# A nanobody on the RelE toxin, one substitution at a time

The surface that this binder covers is mostly helical and crowded with charge: acidic and basic side chains sit close together, with histidines and asparagines among them. Between these lie a few greasy spots built from tryptophan, leucine, tyrosine and methionine. A strand and some loops complete the patch. It belongs to the addiction module toxin RelE, a bacterial protein whose family is known for cutting messenger RNA on the ribosome.

The binder is a nanobody, a single antibody domain that reaches its target mainly through three loops, CDR1, CDR2 and CDR3. Both chains are numbered sequentially from the first residue shown.

Target, RelE: MHMKRLFWIGSSREDLKEFPDEVRNEMGHGLYLAQMGERHNHAKTLSGLGSAKIIEIRENDRSGTYRVVYSVEMEEFIFVLHAFQKKSKSGISTPKQDVNLIKRRLKEAESLYKELTRENNNEKKDQI

Starting nanobody: QVQLQESGGGLVQAGGSLRLSCAASGRSLSSLFIGWFRQAPGKEREFVTAISRSYGTPNYADSVKGRFTISRDNAKNTAYLQMNSLKPEDTAVYYCAGMEFGRGDPGSYKEYWGQGTQVTVSS

Backbone model:
């Protein structure tokens, strides 16, 4: 079974660790599915973030709605861009401040991807 | 030690049905995310379905949606895969997997695998 590699951008890992236990475990399940090229039932594509394939998993809890955003644009990689809570259990749209952070971290993920693919090419040369 | 044992495999005609069982021991099934995976000869193991611990809401690979149903009976510590409308391309060894995600670390996970059960679908 081929599993995509998963990377955490910025504070996304630490932020997700602070979610309520059952939400955090369900988000972990969703990221595991993403690594296998599948999508969690609560995952949806975020539109309006340029040409990138950006996916959001939403989970509800008594304290609010929790969201994890990751990219599948870069082949063989999952980049977790943002994990956050909305104060209200209503509303579907992602707040502007979170959208801006996601866009910034997508650029960070693109830079990391270039380094990772350059390193892989060097390793293949060494093995020949 | 968590142990998973699959049963219920066999030979079946196309269009037929089988129900696989996955009996767990050493740990309560209710503490695990449960999945079914399959591996055809010469191919990589692939995802079939999983059911979450918290919600009981299953996910299915597109190739099996509408034909396969995952369920579990926590009182019997057993998970099931009901396979209907079987096709020759469903021929594979089917593995039950239990998964736990690291405490406080959503990117860490541990997998527990059964030995597998053969399903053969003849045309």
């Amino acid at each position: 079974m081929h599993m995509k590699r998963l990377f955490w951008i910025g504070s996304s890992r630490e932020d997700l660790k602070e979610f309520p236990d059952e939400v955090r475990n369900e988000m972990g399940h969703g990221l595991y599915l993403a690594q296998m090229g599948e999508r969690h039932n609560h995952a949806k594509t975020l539109s309006g973030l340029g040409s990138a394939k950006i996916i959001e998993i939403r989970e509800n809890d008594r304290s609010g709605t929790y969201r994890v955003v990751y990219s599948v644009e870069m082949e063989e990689f999952i980049f977790v861009l943002h994990a956050f809570q909305k104060k209200s259990k209503s509303g579907i749209s992602t707040p502007k401040q979170d959208v801006n952070l996601i866009k910034r971290r997508l650029k960070e993920a693109e830079s990391l991807y270039k380094e990772l693919t350059r390193e892989n090419n060097n390793e293949k040369k060494d093995q020949i | 030690q968590v142990q998973l044992q699959e049963s219920g495999g066999g030979l079946v005609q196309a269009g037929g049905s089988l129900r696989l069982s996955c009996a767990a021991s050493g740990r309560s099934l209710s503490s695990l995310f449960i999945g079914w995976f399959r591996q055809a000869p010469g191919k990589e193991r692939e995802f079939v379905t999983a059911i979450s611990r918290s919600y009981g809401t299953p996910n299915y690979a597109d190739s099996v949606k509408g034909r396969f149903t995952i369920s579990r009976d926590n009182a019997k510590n057993t998970a099931y895969l009901q396979m209907n409308s079987l096709k020759p391309e469903d021929t594979a060894v089917y593995y039950c997997a239990g998964m736990e995600f690291g405490r406080g670390d959503p990117g860490s996970y541990k997998e527990y695998w059964g030995q597998g059960t053969q399903v053969t679908v003849s045309s």

The structures here are computed models, and the binding outcomes are predictions too, with no laboratory affinity measurement behind them.

In the starting model, CDR2 lies near the target's Glu22, Glu26 and Asn41, while CDR3 reaches Trp8, Arg13, Leu16 and Tyr32. Two framework residues, Phe37 and Phe47, add nonpolar contact at the edge. Each variant below changes the running best, which is at first this starting design.

## P106Q

What happens when Pro106, in CDR3, becomes glutamine?

Result: P106Q is predicted to weaken binding by a large margin, so the running best keeps proline. Pro106 packs against the target's Trp8, Leu16 and Arg24, whereas Gln106 only grazes Arg13. Nearby, the binder's Phe101 loses its packing on His29 and Tyr32. A likely reason is that a polar side chain poorly replaces a nonpolar one beside tryptophan and leucine.

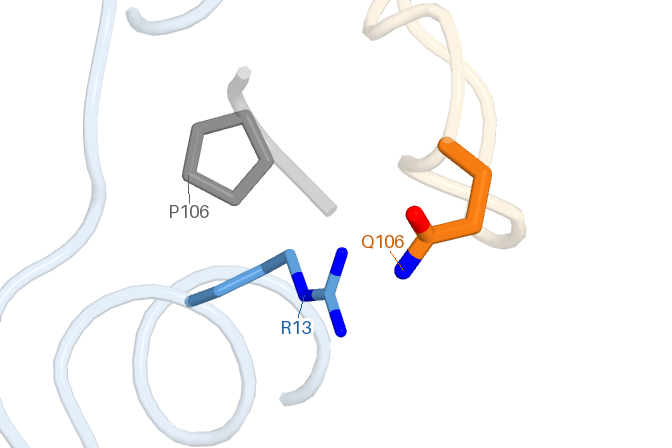
P106Q in close-up, old side chain gray, new one orange and the target's Arg13 blue, with the old binder laid onto the new pose. The close-ups each come from a single predicted structure, whose polar contacts are dashed; a bond that most other predictions lack is treated as absent in the text.

## Y55F

Tyr55, in CDR2, differs from phenylalanine by one hydroxyl group. Does removing it matter?

Result: predicted binding is about the same with Y55F, and tyrosine stays. Tyr55 packs on the target's Glu26 and Glu59 and hydrogen-bonds to Glu59. Phe55 keeps no steady contact with the target at all. The contacts alone would suggest a loss, and they don't explain why none is predicted.

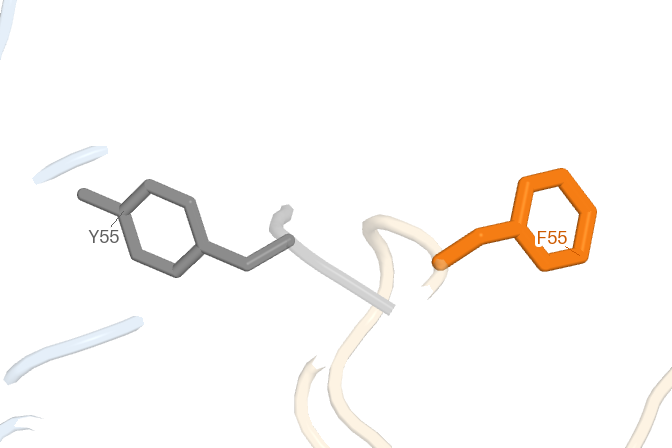
Y55F in close-up, the old binder laid onto the new pose, with no target residue close enough to be drawn.

## S52R

Ser52, in CDR2, sits near acidic residues of the target. What does a long, positively charged arginine do there?

Result: predicted binding is far weaker with S52R, which is not carried forward. Ser52 makes a hydrogen bond to the target's Glu26. Arg52 gains more on paper: salt bridges with Glu26 and Glu59 and a hydrogen bond to His42. Yet the binder's Ser54 loses its hydrogen bond to Glu22, and Tyr55 its packing on Glu26. Perhaps the much larger side chain disturbs its neighbors, but the new contacts don't account for the size of the drop.

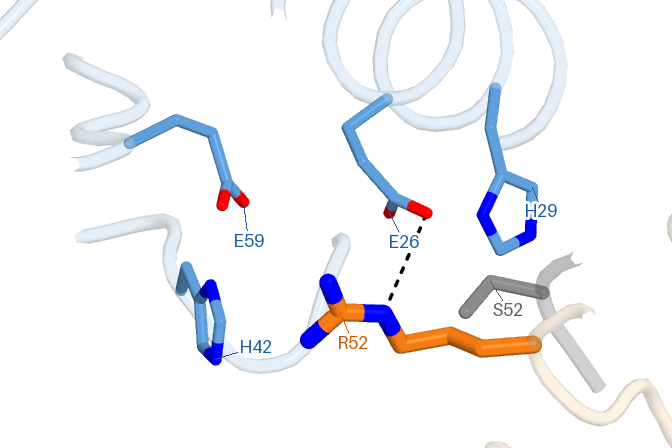
S52R in close-up, with the target's Glu26, His29, His42 and Glu59.

## P106N

Back to position 106 in CDR3: how does asparagine, shorter than glutamine, fare in place of proline?

Result: P106N is predicted to bind much more weakly, and proline stays. The packing on the target's Trp8, Leu16 and Arg24 disappears, leaving a hydrogen bond from the backbone of Asn106 to Arg13. The binder's Asp105 also loses its salt bridge with Arg13. As with glutamine, the inference is that a polar side chain suits this spot poorly.

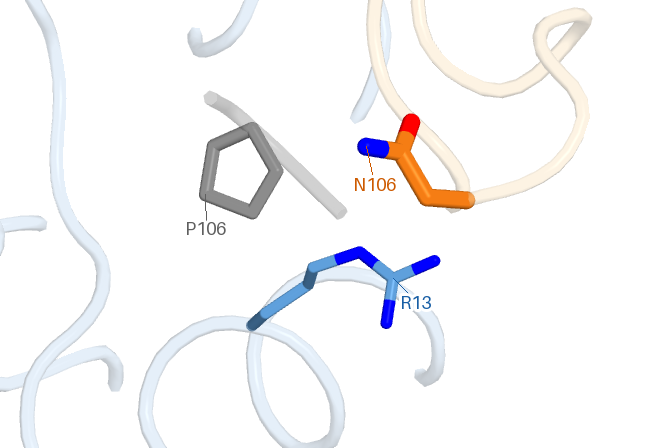
P106N in close-up, the old binder laid onto the new pose, with the target's Arg13.

## P106H

Histidine is polar but carries a flat aromatic ring. Can it stand in for Pro106?

Result: again a large predicted loss of binding, so P106H is set aside. His106 does pack on the target's Leu6 and Trp8, but contact with Leu16 and Arg24 is gone. The binder's Arg103 also comes close to Arg24, a pairing of like charges. The ring restores some packing, yet the polarity may still count against it.

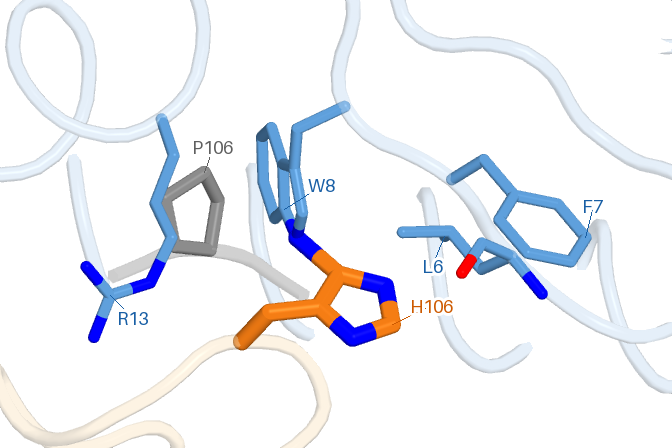
P106H in close-up, the old binder laid onto the new pose, with the target's Leu6, Phe7, Trp8 and Arg13.

## F101W

Phe101, in CDR3, is already a large aromatic. Does a larger one, tryptophan, do more?

Result: F101W leaves predicted binding about level, and phenylalanine stays. Phe101 packs on the target's Gly28, His29 and Tyr32, while Trp101 packs only on Gly28. Elsewhere the binder's Arg53 loses its salt bridge with Glu22, though Tyr55 gains a backbone hydrogen bond to Glu26 and Thr57 packs on His40. These gains may offset the losses.

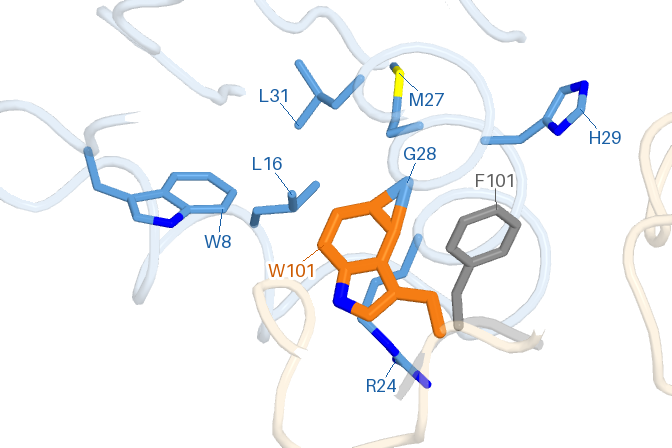
F101W in close-up, with the target's Trp8, Leu16, Arg24, Met27, Gly28, His29 and Leu31.

## F33W

In CDR1, Phe33 offers the same kind of exchange. What does tryptophan bring?

Result: there is no clear change in predicted binding with F33W, and the running best is unaltered. Phe33 packs on the target's Asn25, Glu26 and His29. Trp33 packs on His29 and Tyr32 and adds a hydrogen bond to His29. One set of contacts seems to replace another of similar worth.

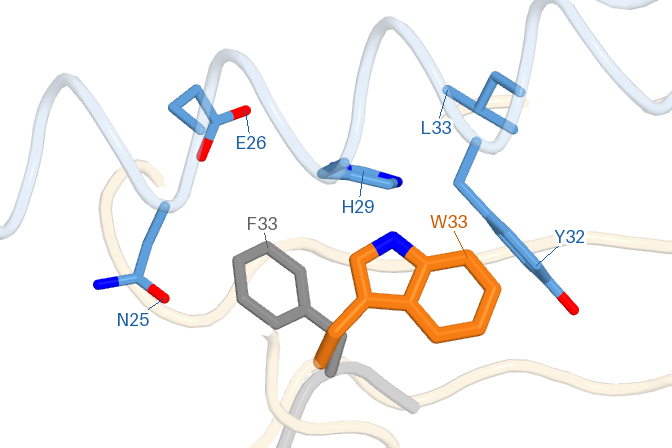
F33W in close-up, with the target's Asn25, Glu26, His29, Tyr32 and Leu33.

## P58K

Pro58, in CDR2, lies beside the target's Asn41. What if it becomes lysine, long and positively charged?

Result: P58K is predicted to strengthen binding, and it joins the running best. The contacts give little hint of why. Pro58 makes a backbone hydrogen bond to Asn41, while Lys58 barely meets that residue. Around it, the binder's Arg53 packs on Asn25, Tyr55 gains a backbone hydrogen bond to Glu26, and Thr57 trades packing on Asn41 for His40. These shifts may help, but the lysine itself makes no strong contact.

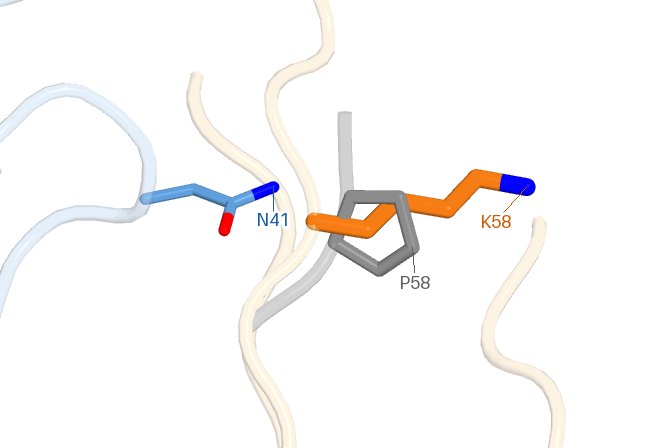
P58K in close-up, with the target's Asn41.

## G104D

Gly104, in CDR3, has no side chain to offer the target's nearby Lys17. What does an aspartate do there, on top of P58K?

Result: predicted binding is stronger with G104D, which is also carried forward. Both Gly104 and Asp104 touch Lys17 only lightly in these models. Still, the new negative charge sits near a positive one, and that attraction is a plausible reason. The binder's Pro106 also gains packing on Lys17, and Arg103 on Arg24.

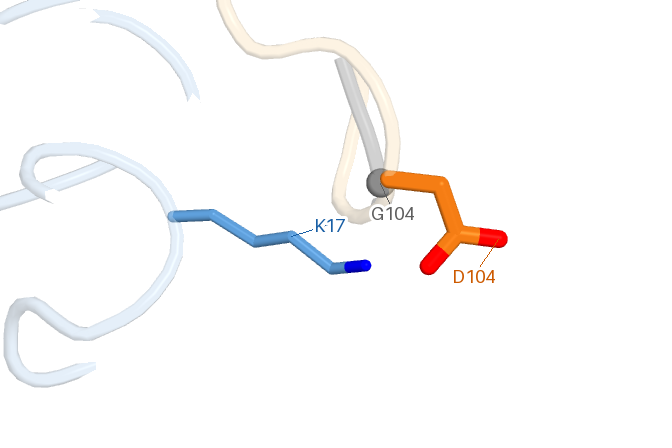
G104D in close-up, with the target's Lys17.

## S52D

Arginine has been tried at position 52 in CDR2. How does a small, negatively charged aspartate compare with serine?

Result: S52D is predicted to bind about as tightly as the running best, which keeps serine. The hydrogen bond from Ser52 to the target's Glu26 gives way to packing on that residue, with two negative charges now close together. The binder's Lys58 loses its backbone hydrogen bond to Asn41. Like charges should repel, but no clear cost is predicted.

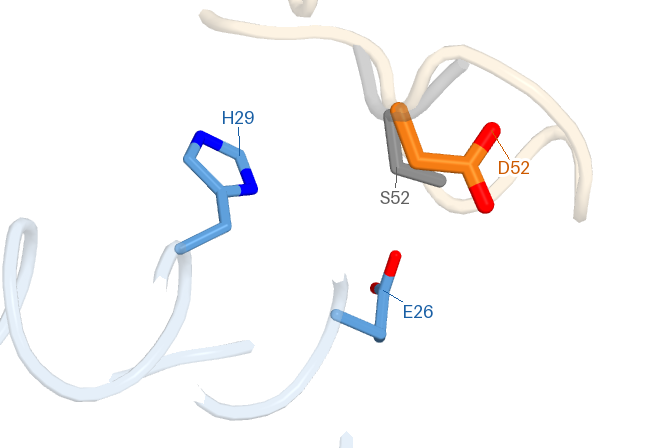
S52D in close-up, with the target's Glu26 and His29.

## M99I

Does the flexible Met99 of CDR3 do anything that a branched isoleucine can't?

Result: no difference to speak of in predicted binding, so M99I is not adopted. Both side chains pack on the target's Tyr32. Both are also nonpolar, which probably explains the even outcome, although the binder's Pro106 loses its packing on Arg24.

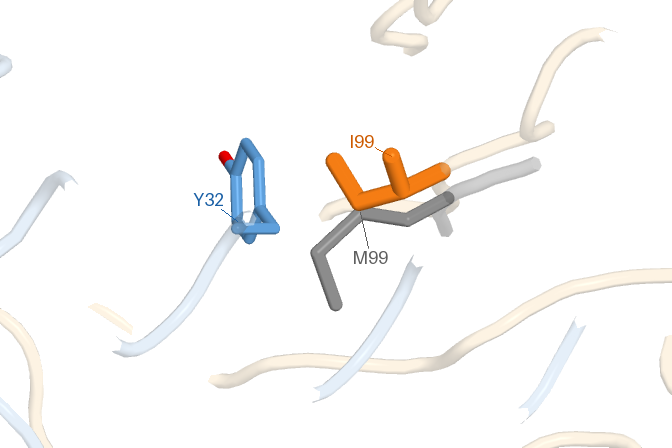
M99I in close-up, with the target's Tyr32.

## R53N

Arg53, in CDR2, pairs with an acidic residue of the target. Can the neutral asparagine replace it?

Result: R53N holds predicted binding roughly steady, and arginine stays. The salt bridge with the target's Glu22 is lost, and Asn53 hydrogen-bonds to Asn25 instead. The binder's Ser54 loses its hydrogen bond to Glu22 as well. That salt bridge seems to add little overall.

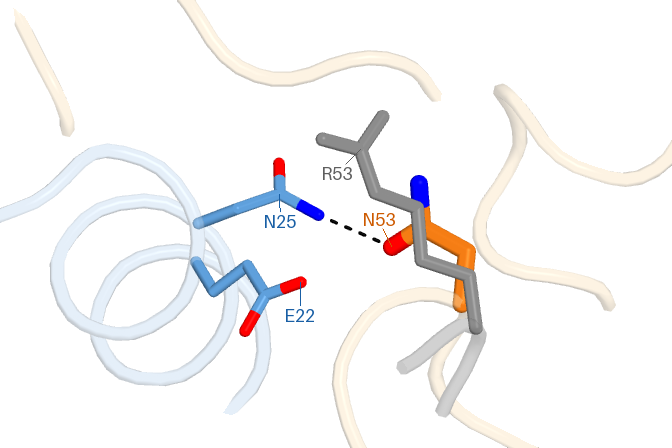
R53N in close-up, with the target's Glu22 and Asn25.

## R53S

And if position 53 shrinks further, to serine?

Result: once more, predicted binding hardly moves, and R53S is left out. Ser53 only brushes the target's Asn25, and the contacts with Glu22 from both Arg53 and Ser54 are gone. With the asparagine variant, this suggests that the position tolerates losing its charge.

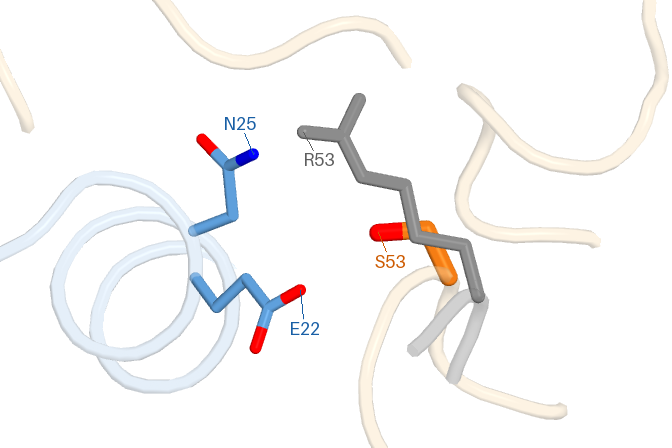
R53S in close-up, with the target's Glu22 and Asn25.

## E111T

Glu111, late in CDR3, meets the target's Tyr32. What follows when threonine, shorter and uncharged, takes its place?

Result: E111T is predicted to bind about equally well, so glutamate remains. Glu111 both hydrogen-bonds to and packs on Tyr32, while Thr111 scarcely reaches it. The lost contact appears to be worth little.

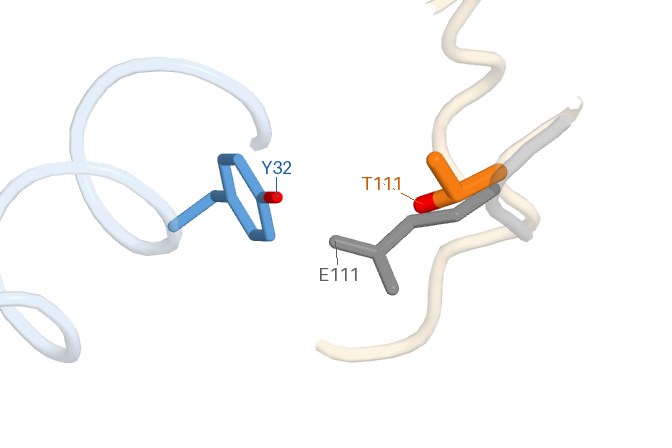
E111T in close-up, with the target's Tyr32.

## F33N

Position 33 in CDR1 returns. What does asparagine, small and polar, do where phenylalanine has been?

Result: F33N is predicted to bind more tightly, and it becomes part of the running best. Phe33's packing on the target's Asn25, Glu26 and His29 is replaced by one hydrogen bond to Asn25. Because those neighbors are all polar, a polar side chain may simply suit them better. Elsewhere in the model, the binder's Asp104 now forms a salt bridge with Lys17.

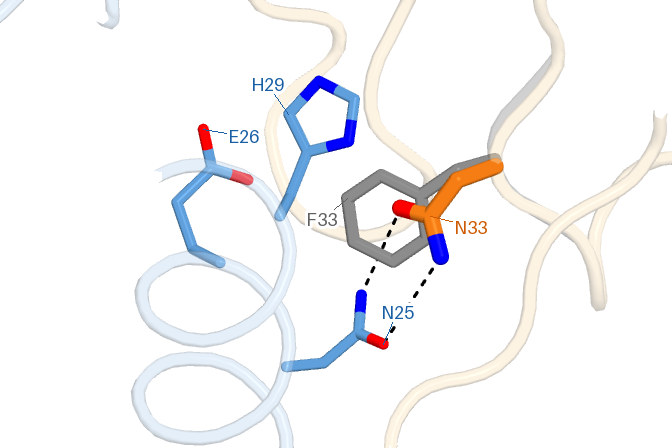
F33N in close-up, with the target's Asn25, Glu26 and His29.

## F101Y

Tyrosine keeps the ring of Phe101 and adds a hydroxyl. Is that extra group useful in CDR3?

Result: F101Y gives about the same predicted binding, and phenylalanine stays. Tyr101 keeps the packing on the target's Gly28, His29 and Tyr32 and gains a hydrogen bond to His29. With the aromatic packing intact, the extra bond seems to bring no clear benefit.

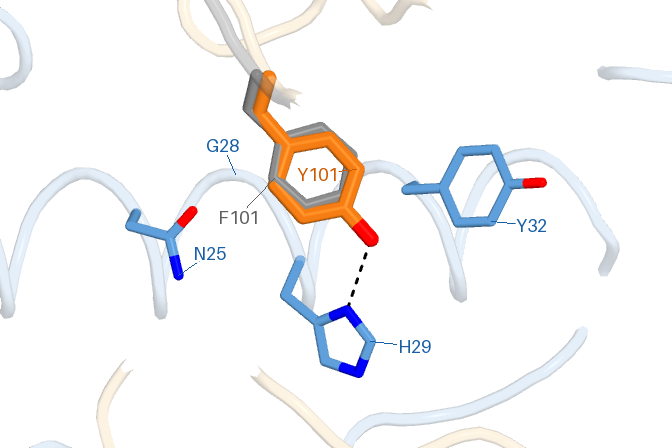
F101Y in close-up, with the target's Asn25, Gly28, His29 and Tyr32.

## E111D

Aspartate keeps the charge of Glu111 but is shorter. Does length matter here?

Result: E111D is predicted to be on a par with the running best, which is left as it is. Asp111 has no steady contact with the target, so the hydrogen bond and packing on Tyr32 both vanish. As with threonine, that seems to cost little.

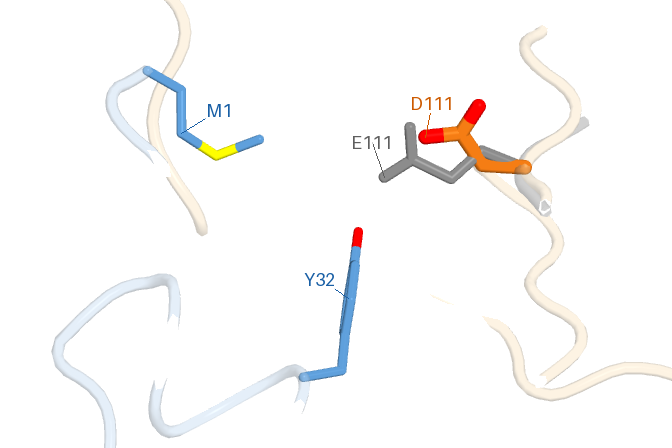
E111D in close-up, with the target's Met1 and Tyr32.

## Y55G

Finally, what if Tyr55 in CDR2 loses its whole side chain and becomes glycine?

Result: Y55G is predicted to weaken binding, and tyrosine stays. In the running best, Tyr55 packs on the target's Glu22 and Glu26 and hydrogen-bonds to Asp61, and Gly55 keeps none of this. The neighboring Ser54 also loses its contacts with Glu22. Removing so large a side chain probably leaves a gap that Asn33's new contacts with His29 don't make up for.

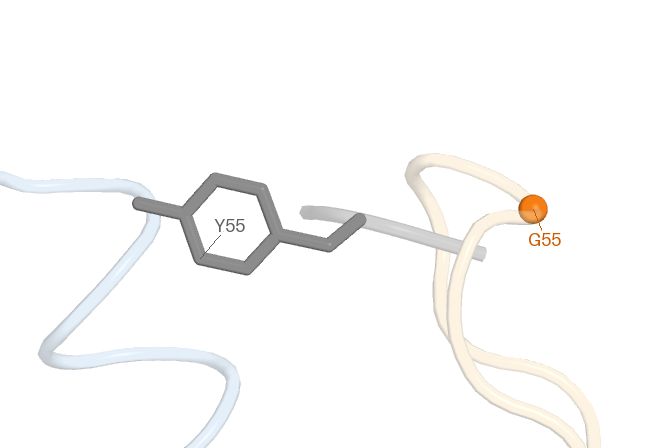
Y55G in close-up, the old binder laid onto the new pose, with no target residue close enough to be drawn.

## The design that remains

The overall best is the starting nanobody with P58K + G104D + F33N, and its predicted binding is far stronger than the start's.

Final nanobody: QVQLQESGGGLVQAGGSLRLSCAASGRSLSSLNIGWFRQAPGKEREFVTAISRSYGTKNYADSVKGRFTISRDNAKNTAYLQMNSLKPEDTAVYYCAGMEFGRDDPGSYKEYWGQGTQVTVSS

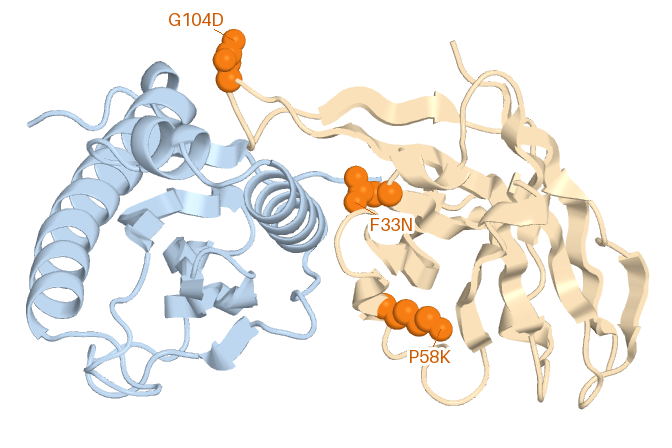
The whole final complex, target pale blue and binder pale orange, with the side chains that differ from the start as orange spheres.

## What this target wants from a binder

The predictions favor a nonpolar residue at position 106, against the target's Trp8, Leu16 and Arg24. Proline is the only one tried, and glutamine, asparagine and histidine all cost a great deal. At position 33, near Asn25 and His29, they favor small, polar asparagine over phenylalanine, while tryptophan merely matches phenylalanine. An aspartate at 104 suits the neighborhood of Lys17. Lysine at 58 also helps, for reasons the contacts leave open.

In CDR2, position 52 does best with something small: serine and aspartate are level, and arginine is much worse despite its salt bridges. Position 55 wants a real side chain, since phenylalanine matches tyrosine but glycine does not.

Other positions are forgiving. Large aromatics serve equally at 101, methionine and isoleucine at 99, and neither Arg53 nor Glu111 seems essential. What to avoid, then, is polarity at 106, bulk at 52 and an empty space at 55. A count of contacts is also a poor guide here, because some variants gain salt bridges and fall, while others lose contacts and hold.